# A minibinder at the surface of retinol binding protein 1a

Our target is retinol binding protein 1a, with this sequence: MSPVDMNGYWKMTSNENFDEYMEALDVNVVIRKIASYLILDKEIVQNGDHLYIKTLTTFRNYDMEFDVGKEFEEDLVGVDDRKCMTTVNWEEDKLVCVQKGEKEGRGWTQWVKGDELHVEMRVCGVVCKQVFKRQVFD

The starting minibinder has 67 residues: QKLRKMTKKELKELFRRKIEDFKRLLENSDDEDDREYYAMVIASLKKMLKYLEEVDLDEDVEFYFPQ

A model of the two together, with the target as the first chain:
Amino acid sequence: MSPVDMNGYWKMTSNENFDEYMEALDVNVVIRKIASYLILDKEIVQNGDHLYIKTLTTFRNYDMEFDVGKEFEEDLVGVDDRKCMTTVNWEEDKLVCVQKGEKEGRGWTQWVKGDELHVEMRVCGVVCKQVFKRQVFD
Amino acid sequence: QKLRKMTKKELKELFRRKIEDFKRLLENSDDEDDREYYAMVIASLKKMLKYLEEVDLDEDVEFYFPQ
Repeated sequence: MSPVDMNGYWKMTSNENFDEYMEALDVNVVIRKIASYLILDKEIVQNGDHLYIKTLTTFRNYDMEFDVGKEFEEDLVGVDDRKCMTTVNWEEDKLVCVQKGEKEGRGWTQWVKGDELHVEMRVCGVVCKQVFKRQVFD
Repeated sequence: QKLRKMTKKELKELFRRKIEDFKRLLENSDDEDDREYYAMVIASLKKMLKYLEEVDLDEDVEFYFPQ
């Protein structure tokens, strides 16, 4: 079962090495620079081992929906236009994603620490670290 | 949501329209947290515009964004 409650709306507070991560994905420099200025939020709806993760930007949303442990085809159109065979699993209290495809070592790890959501994205030995803070509503 | 190629000119216009949209939201909001968010979005859009205006790129450079 789910060891961690990731539900909520999460507002980005830091985004380290995102340009280099996108460069490793062969994203052109103009798009990388524009993307480096984006404010990215996440909305997570978690129902047991079924997760819906929406990444919200000023211009587009990226939606991800999966069951833990079940491989699915992930279409990364609008990022690097690749398709991956993706599996997400719990490893202790962290959600660990492997994105199998053309690029080596592609994946991410996501975990909660207090009111912070931490995401570590990896590809070709490059690591991007993002931190979000849970939004509290009245 | 479908992605479309946008020219540099179309992208600048999109950013300008978004800036105006968020300026109206900022002007019409009394909630300090919302106002701070809108201001941050406006600032990010202005940085994007400044980058595009400073980079001497051909007008036929195309970008992919959702509609």

Let's look at the site. The target offers a helix bearing Val30, Ile31, Ile34 and Tyr37, loops bearing Ile39, Thr58 and Phe59, and strands bearing Tyr9, Lys11 and Asp41. The binder meets it with two helices and a C-terminal strand and tail. The structures and binding effects we discuss, however plausible, are only predictions and have not been measured.

Each variant is made from the running best, initially the starting design, and every mutation is in the binder.

## The surface around target Ile39 and Phe59

We begin with Leu14 to Met and Ser44 to Val, and predicted affinity falls sharply. Originally, Leu14 in the first helix rests against target Phe59, and Ser44 in the second against target Ile39. The variant cannot be placed reliably on the target, so we cannot tell which mutation is responsible.

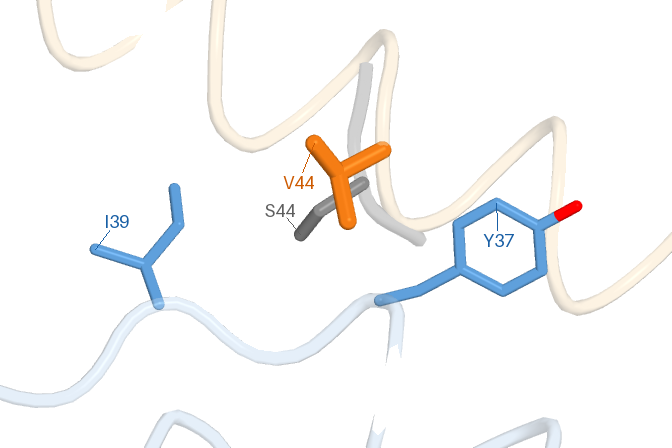
Ser44 to Val, with the old side chain in gray, the new one in orange, and target Tyr37 and Ile39 in blue. Only one of the repeated predictions is pictured each time, with dashes for its possible hydrogen bonds; only those that persist from model to model count as bonds in the text.

With Val41 to Met and Phe63 to Ala, computed binding stays about level. Methionine reaches target Ile39 and Thr58, which valine only grazes, while position 63 in the strand trades target Ile34 for Ile31. A gain may offset a loss, or both may matter little. Neither mutation is kept.

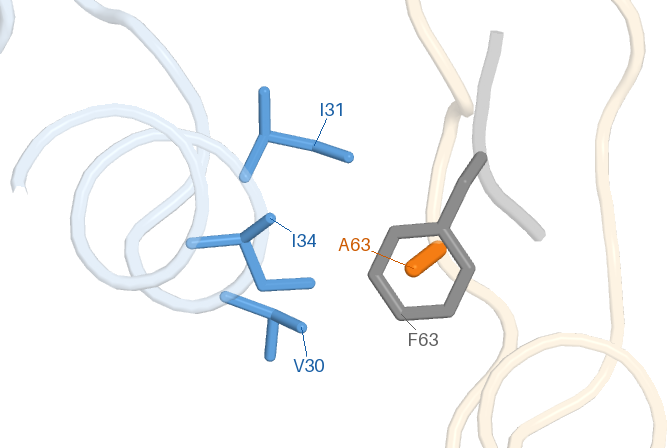
Phe63 to Ala, with target Val30, Ile31 and Ile34.

Now take Leu11 to Phe, Phe15 to Tyr, Tyr37 to Glu and Met40 to Leu. The modelled interaction gets much weaker, and no dependable pose emerges. Beforehand, Phe15 lies against target Ile34 and Phe59 and Met40 against target Ile39, while binder positions 11 and 37 make little or no contact. A hydroxyl in a greasy patch, or a carboxylate near target Asp41, could be costly.

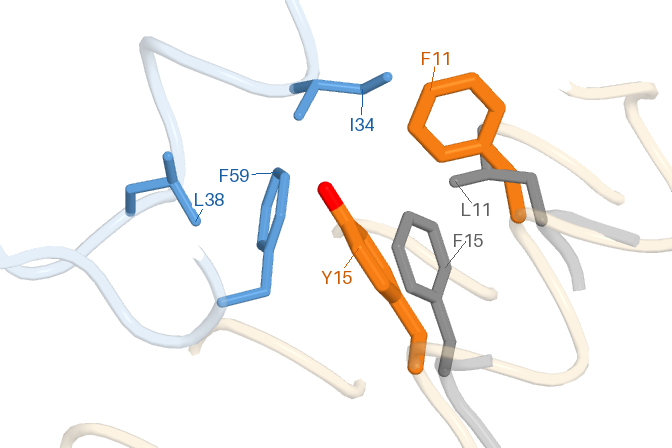
Phe15 to Tyr and Leu11 to Phe, with target Ile34, Leu38 and Phe59.

Next come Asp33 to Leu, Met40 to Arg, Val41 to Tyr and Gln67 to Leu, and predicted affinity rises sharply. Binder positions 33 and 67 previously have no lasting contact. Now Leu33 meets target Phe137, and Leu67 covers target Ile31, Ala35 and Phe59 while its backbone hydrogen-bonds to target Arg60. Arg40 keeps methionine's contact with target Ile39 and adds a salt bridge to target Asp41, despite lying against the target's positive Lys11. Tyr41 reaches further than valine, settling on target Ile39, Thr57 and Thr58 and hydrogen-bonding to the Thr57 backbone.

The binder also shifts: Glu36 pairs with target Lys11, Ser44 and Met48 engage target Thr58, and Pro66 leaves target Phe59 and Arg60. Broader nonpolar coverage and matched charges probably both help, though no single mutation can take the credit. This becomes the running best.

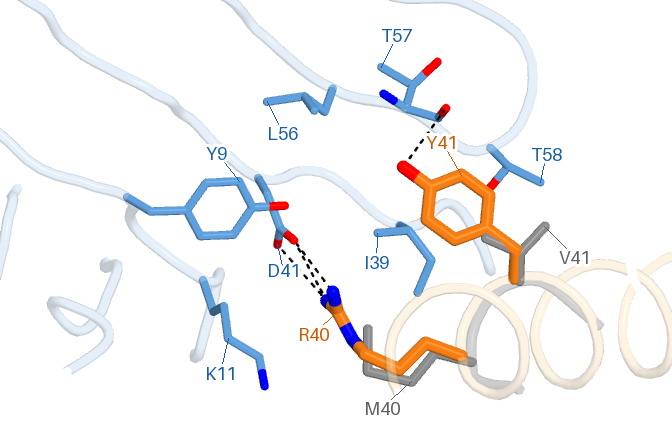
Val41 to Tyr and Met40 to Arg, with the old binder laid onto the new pose near target Lys11, Ile39, Asp41, Thr57 and Thr58.

## The second helix and the target's strands

Gln1 to Ser and Tyr37 to Leu make the modelled interaction stronger. Position 1 has no persistent contact either way. At 37, tyrosine skims target Tyr9 and Leu56; leucine skims these plus target Ile39 and Asp41, and nearby Leu33 gains target Tyr9. Perhaps the smaller nonpolar side chain lets the helix settle. Both mutations carry forward into the new running best.

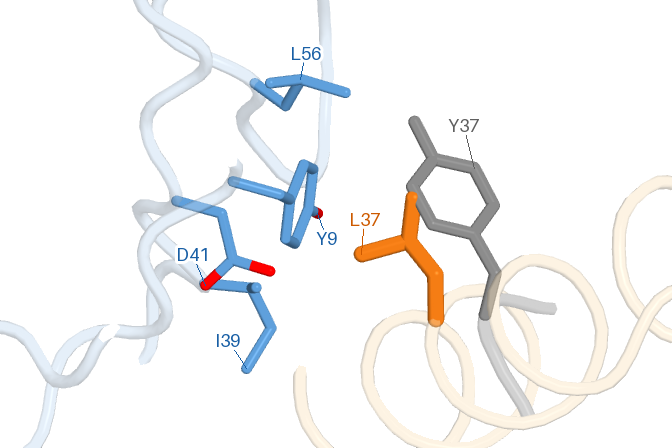
Binder Tyr37 to Leu, with target Tyr9, Ile39, Asp41 and Leu56.

After Arg40 to Gly and Leu52 to Lys, computed binding goes far down, leaving no trustworthy pose. Glycine cannot supply arginine's salt bridge to target Asp41 or its packing on target Lys11 and Ile39, and it tends to loosen helices. Lysine brings a charge where Leu52 touches target Ile34. Either could explain the loss.

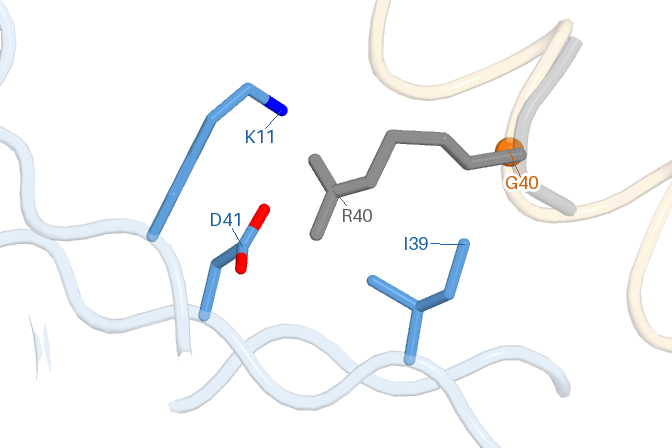
Arg40 to Gly, with target Lys11, Ile39 and Asp41.

Leu33 to Trp with Glu36 to Trp leaves predicted affinity essentially unchanged. Trp33 keeps target Tyr9 and Phe137 and adds target Gln135 and Val136. Trp36 spreads over much the same patch but gives up the salt bridge to target Lys11, while Leu67 loses target Ile31 and Ala35. Extra aromatic surface brings no clear net gain, and the running best stays.

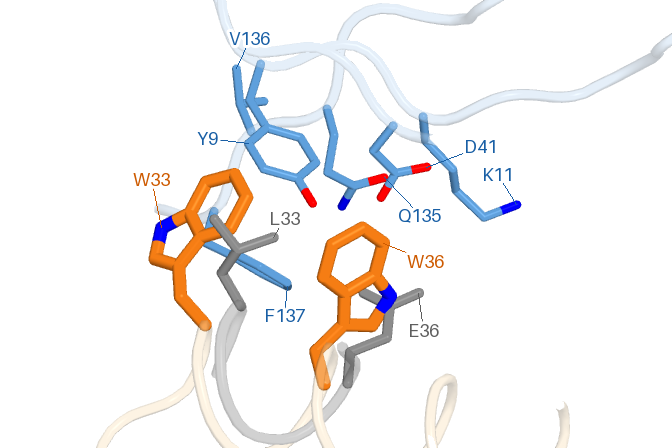
Leu33 to Trp and Glu36 to Trp, with target Tyr9, Lys11, Gln135, Val136 and Phe137.

For Leu37 to Asn and Ser44 to Leu, the modelled interaction gets far weaker. Asn37 loses leucine's light contacts. Ser44 hydrogen-bonds to target Thr58 and the backbone of target Tyr37, whereas Leu44 offers only packing, on target Tyr37 and Ile39. Tyr41 also loses its hydrogen bond, and Met48 leaves target Thr58, suggesting that the helix sits less well.

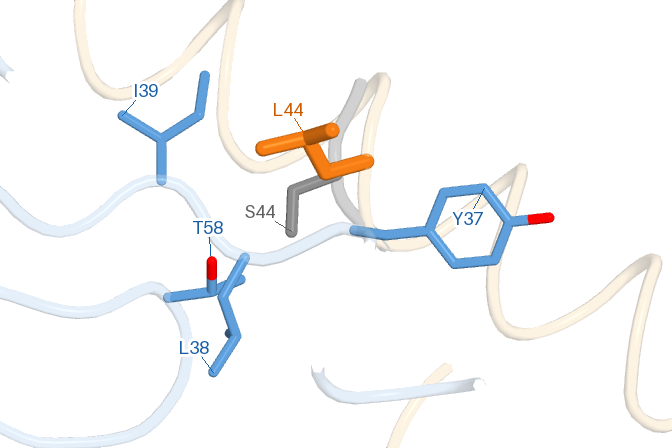
Ser44 to Leu, with target Tyr37, Leu38, Ile39 and Thr58.

## The binder's ends and the target's helix

Consider Leu3 to Met, Leu52 to Phe, Leu57 to Pro and Leu67 to Arg: predicted affinity falls. Met3 just reaches target Asp81, Phe52 adds target Val30 to its contact with target Ile34, and Pro57 loses a faint touch on that valine. Arg67 retains the backbone hydrogen bond but none of leucine's nonpolar packing, and Phe65 leaves target Phe59. Poorer coverage by the tail is one plausible cause.

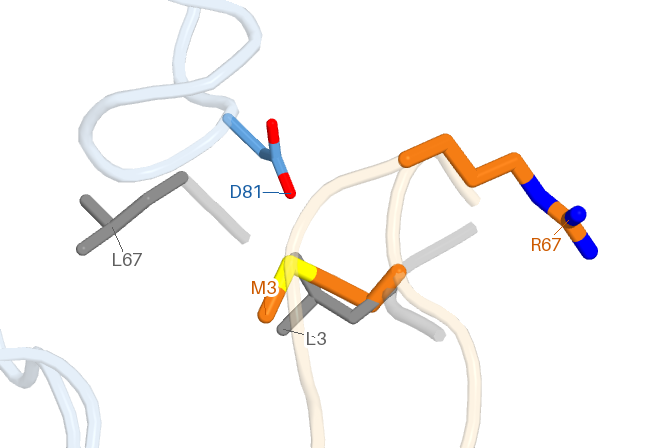
Leu67 to Arg and Leu3 to Met, with target Asp81 and the old binder laid onto the new pose.

With Ser1 to Lys, Phe15 to Trp, Leu37 to Asn and Leu67 to Met, computed binding goes down. Lys1 brushes target Val77, Trp15 keeps phenylalanine's partners, and Asn37 hydrogen-bonds to target Tyr9. But Met67 merely grazes target Phe59, and Tyr41 loses its bond to target Thr57. The tail may again contribute, although these mutations cannot be separated.

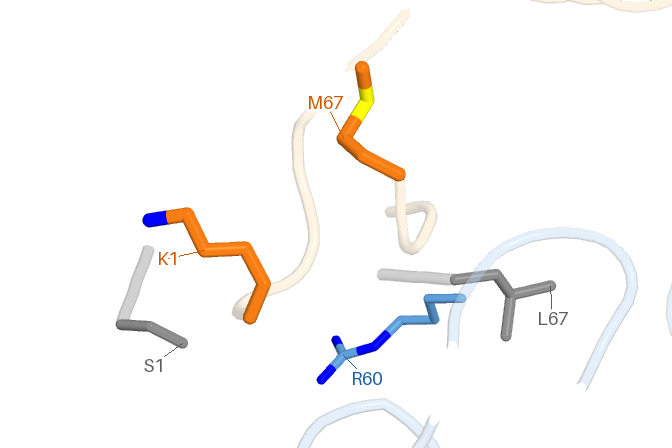
Leu67 to Met and Ser1 to Lys, with target Arg60 and the old binder laid onto the new pose.

The combination of Phe15 to Ser, Ser44 to Asn, Tyr51 to Arg and Phe63 to Lys makes the modelled interaction much weaker. In the running best, these aromatic rings together cover target Val30, Ile31, Lys33, Ile34 and Phe59. Polar replacements probably suit that largely nonpolar surface poorly, and Ser44's hydrogen bonds may go too, but there is no reliable pose to check.

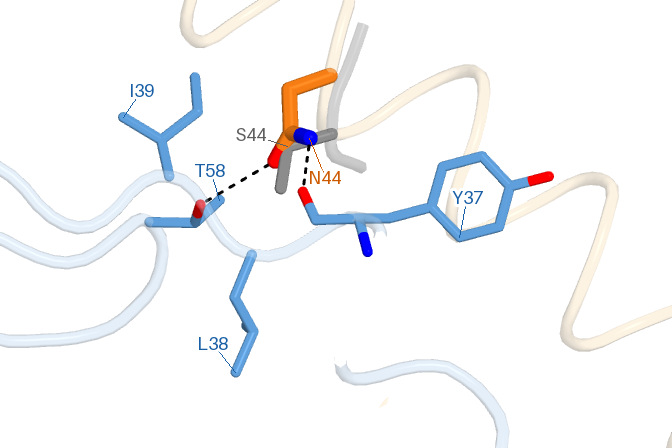
Ser44 to Asn, with target Tyr37, Leu38, Ile39 and Thr58.

## Along the second helix

After Leu33 to Tyr and Ser44 to Met, computed binding holds about steady. Tyr33 keeps target Phe137, trades target Tyr9 for Gln135, and hydrogen-bonds to the target backbone at Val136 and Asp138. Met44 lies on target Tyr37 and Ile39 without serine's hydrogen bonds, so those bonds appear replaceable. Its flexible, unbranched chain may fit better than leucine, or Tyr33 may compensate. The running best is unchanged.

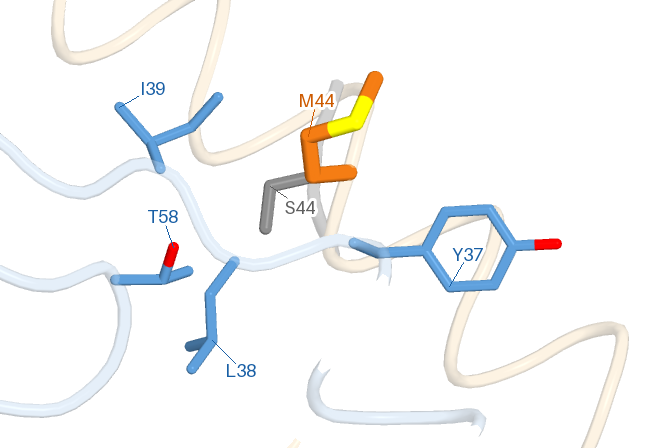
Ser44 to Met, with target Tyr37, Leu38, Ile39 and Thr58.

Pair Leu37 to Tyr with Tyr41 to Ile, and predicted affinity falls. Binder position 37 still makes only glancing contacts. Ile41 keeps target Ile39 and Thr58 but loses both the packing and the hydrogen bond at target Thr57. Leu33 also leaves target Tyr9, consistent with the idea that leucine at 37 helps seat its neighbor.

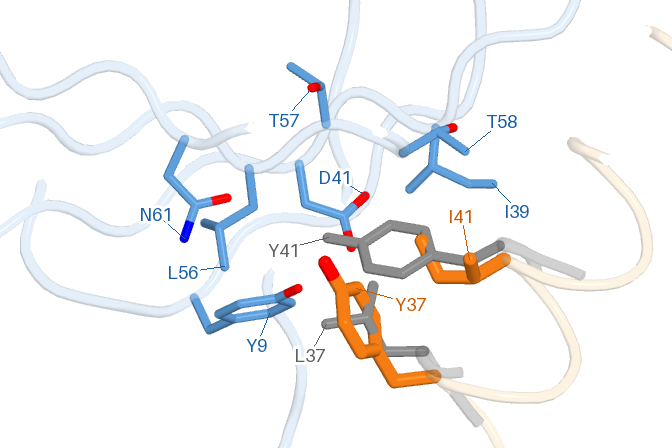
Tyr41 to Ile and Leu37 to Tyr, with target Tyr9, Ile39, Leu56, Thr57 and Thr58.

Leu37 to Trp and Pro66 to Leu send computed binding steeply down. Trp37 exchanges leucine's light contacts for packing on target Lys11, while Leu66 leaves target Ile31 and skims target Phe59 and Arg60. The binder shifts, gaining contacts through its first helix but losing Leu33's packing and Glu36's salt bridge. The bulky indole may be displacing that end of the second helix.

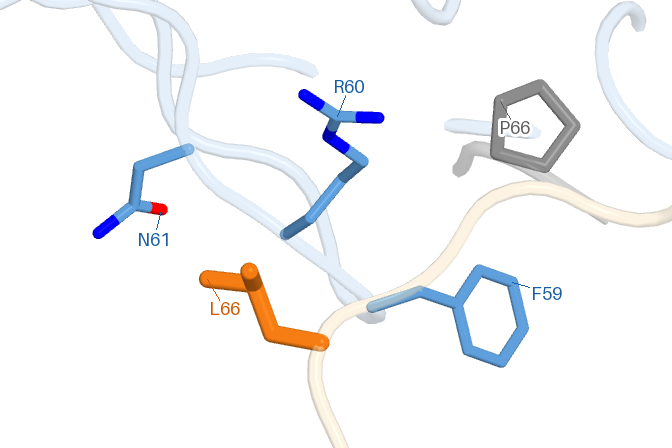
Pro66 to Leu, with the old binder laid onto the new pose near target Phe59, Arg60 and Asn61.

## The target's helix from Val30 to Tyr37

With Lys47 to Met and Phe63 to Met, the modelled interaction is about as strong as before. Position 47 still lies against target Tyr37, and position 63 against target Val30 and Ile31. Methionine apparently supplies enough nonpolar surface for both jobs, but neither mutation carries forward.

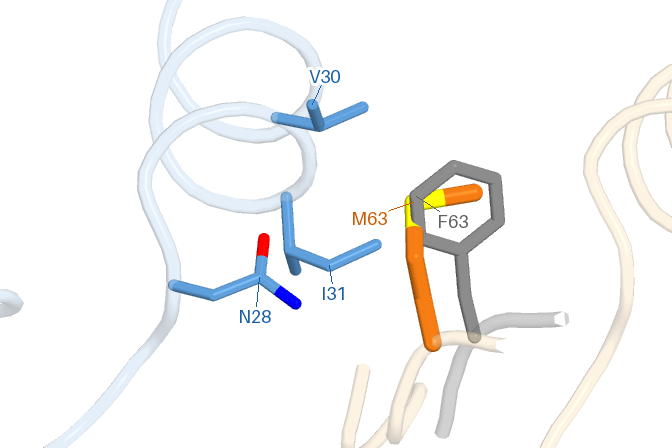
Phe63 to Met, with target Asn28, Val30 and Ile31.

Now consider Tyr41 to Ile, Tyr51 to Phe, Tyr64 to Asn and Pro66 to Phe. Predicted affinity falls. Ile41 retains only target Thr58, and Phe51 keeps target Lys33 and Ile34 but loses Val30. Positions 64 and 66 leave target Ile31: Asn64 hydrogen-bonds to target Asp81, while Phe66 meets target Arg60 and forms a backbone bond with target Gly78. These new contacts seemingly fail to repay the losses.

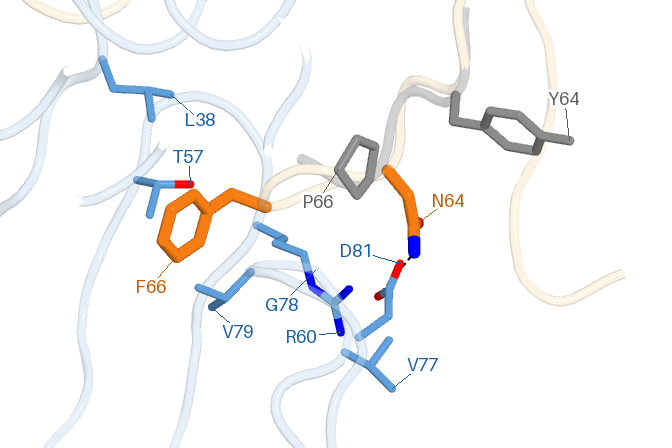
Pro66 to Phe and Tyr64 to Asn, with the old binder laid onto the new pose near target Arg60, Gly78 and Asp81.

When Ser44 to Val accompanies Tyr51 to Ser, computed binding goes down a long way. Val44 keeps target Ile39 but loses serine's hydrogen bonds. Ser51 touches target Tyr37 in place of the ring's coverage of target Val30, Lys33 and Ile34. Both variants containing Val44 fare badly, which makes its branched shape a suspect, though it is never tested alone.

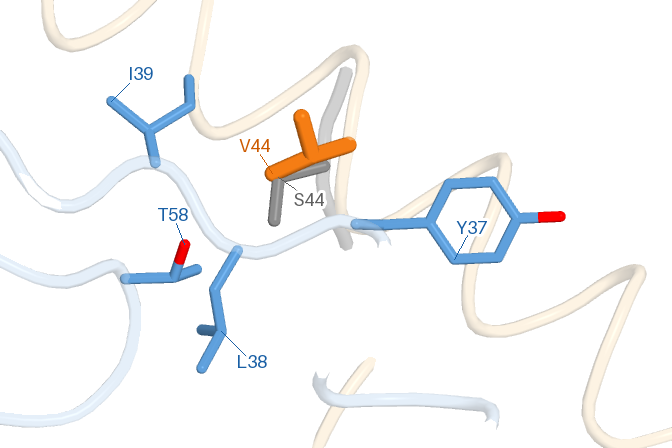
Ser44 to Val, with target Tyr37, Leu38, Ile39 and Thr58.

## The whole interface

The overall best design carries Gln1 to Ser, Asp33 to Leu, Tyr37 to Leu, Met40 to Arg, Val41 to Tyr and Gln67 to Leu. Its predicted affinity is far above the start, and its interface is modelled with confidence.

Here is its sequence: SKLRKMTKKELKELFRRKIEDFKRLLENSDDELDRELYARYIASLKKMLKYLEEVDLDEDVEFYFPL

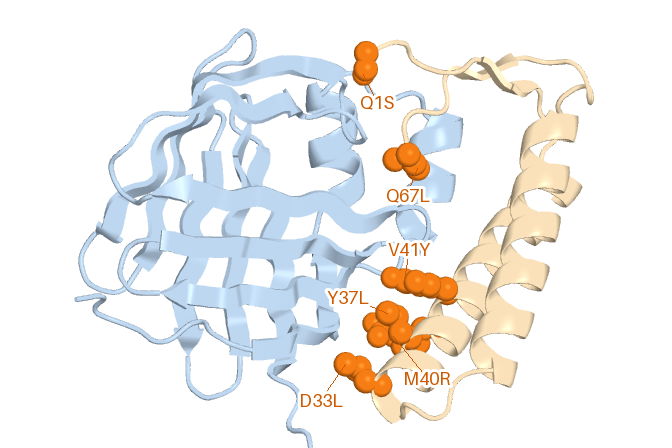
The whole final complex, with the target in pale blue, the binder in pale orange, and side chains that differ from the start as orange spheres.

So what does this target want? The predictions favor nonpolar cover over its helix and Phe59, supplied by binder Phe15, Leu45, Met48, Tyr51, Leu52, Phe63 and Phe65, with leucine at the tip of the tail, position 67. Along the binder's second helix, they favor a nonpolar or aromatic residue at 33 against target Phe137, a modest nonpolar one such as leucine at 37, arginine at 40 opposite target Asp41, and tyrosine at 41 to both pack and hydrogen-bond at target Thr57.

Serine suits binder position 44, with methionine tolerated alongside Tyr33. Positions 47 and 63 accept methionine, and Glu36's salt bridge can give way to tryptophan packing alongside Trp33.

The predictions disfavor variants with branched side chains at 44, polar or bulky ones at 37, glycine at 40, isoleucine at 41, or small polar and charged replacements in the nonpolar cover. Because every variant combines mutations, these preferences remain inferences about each position.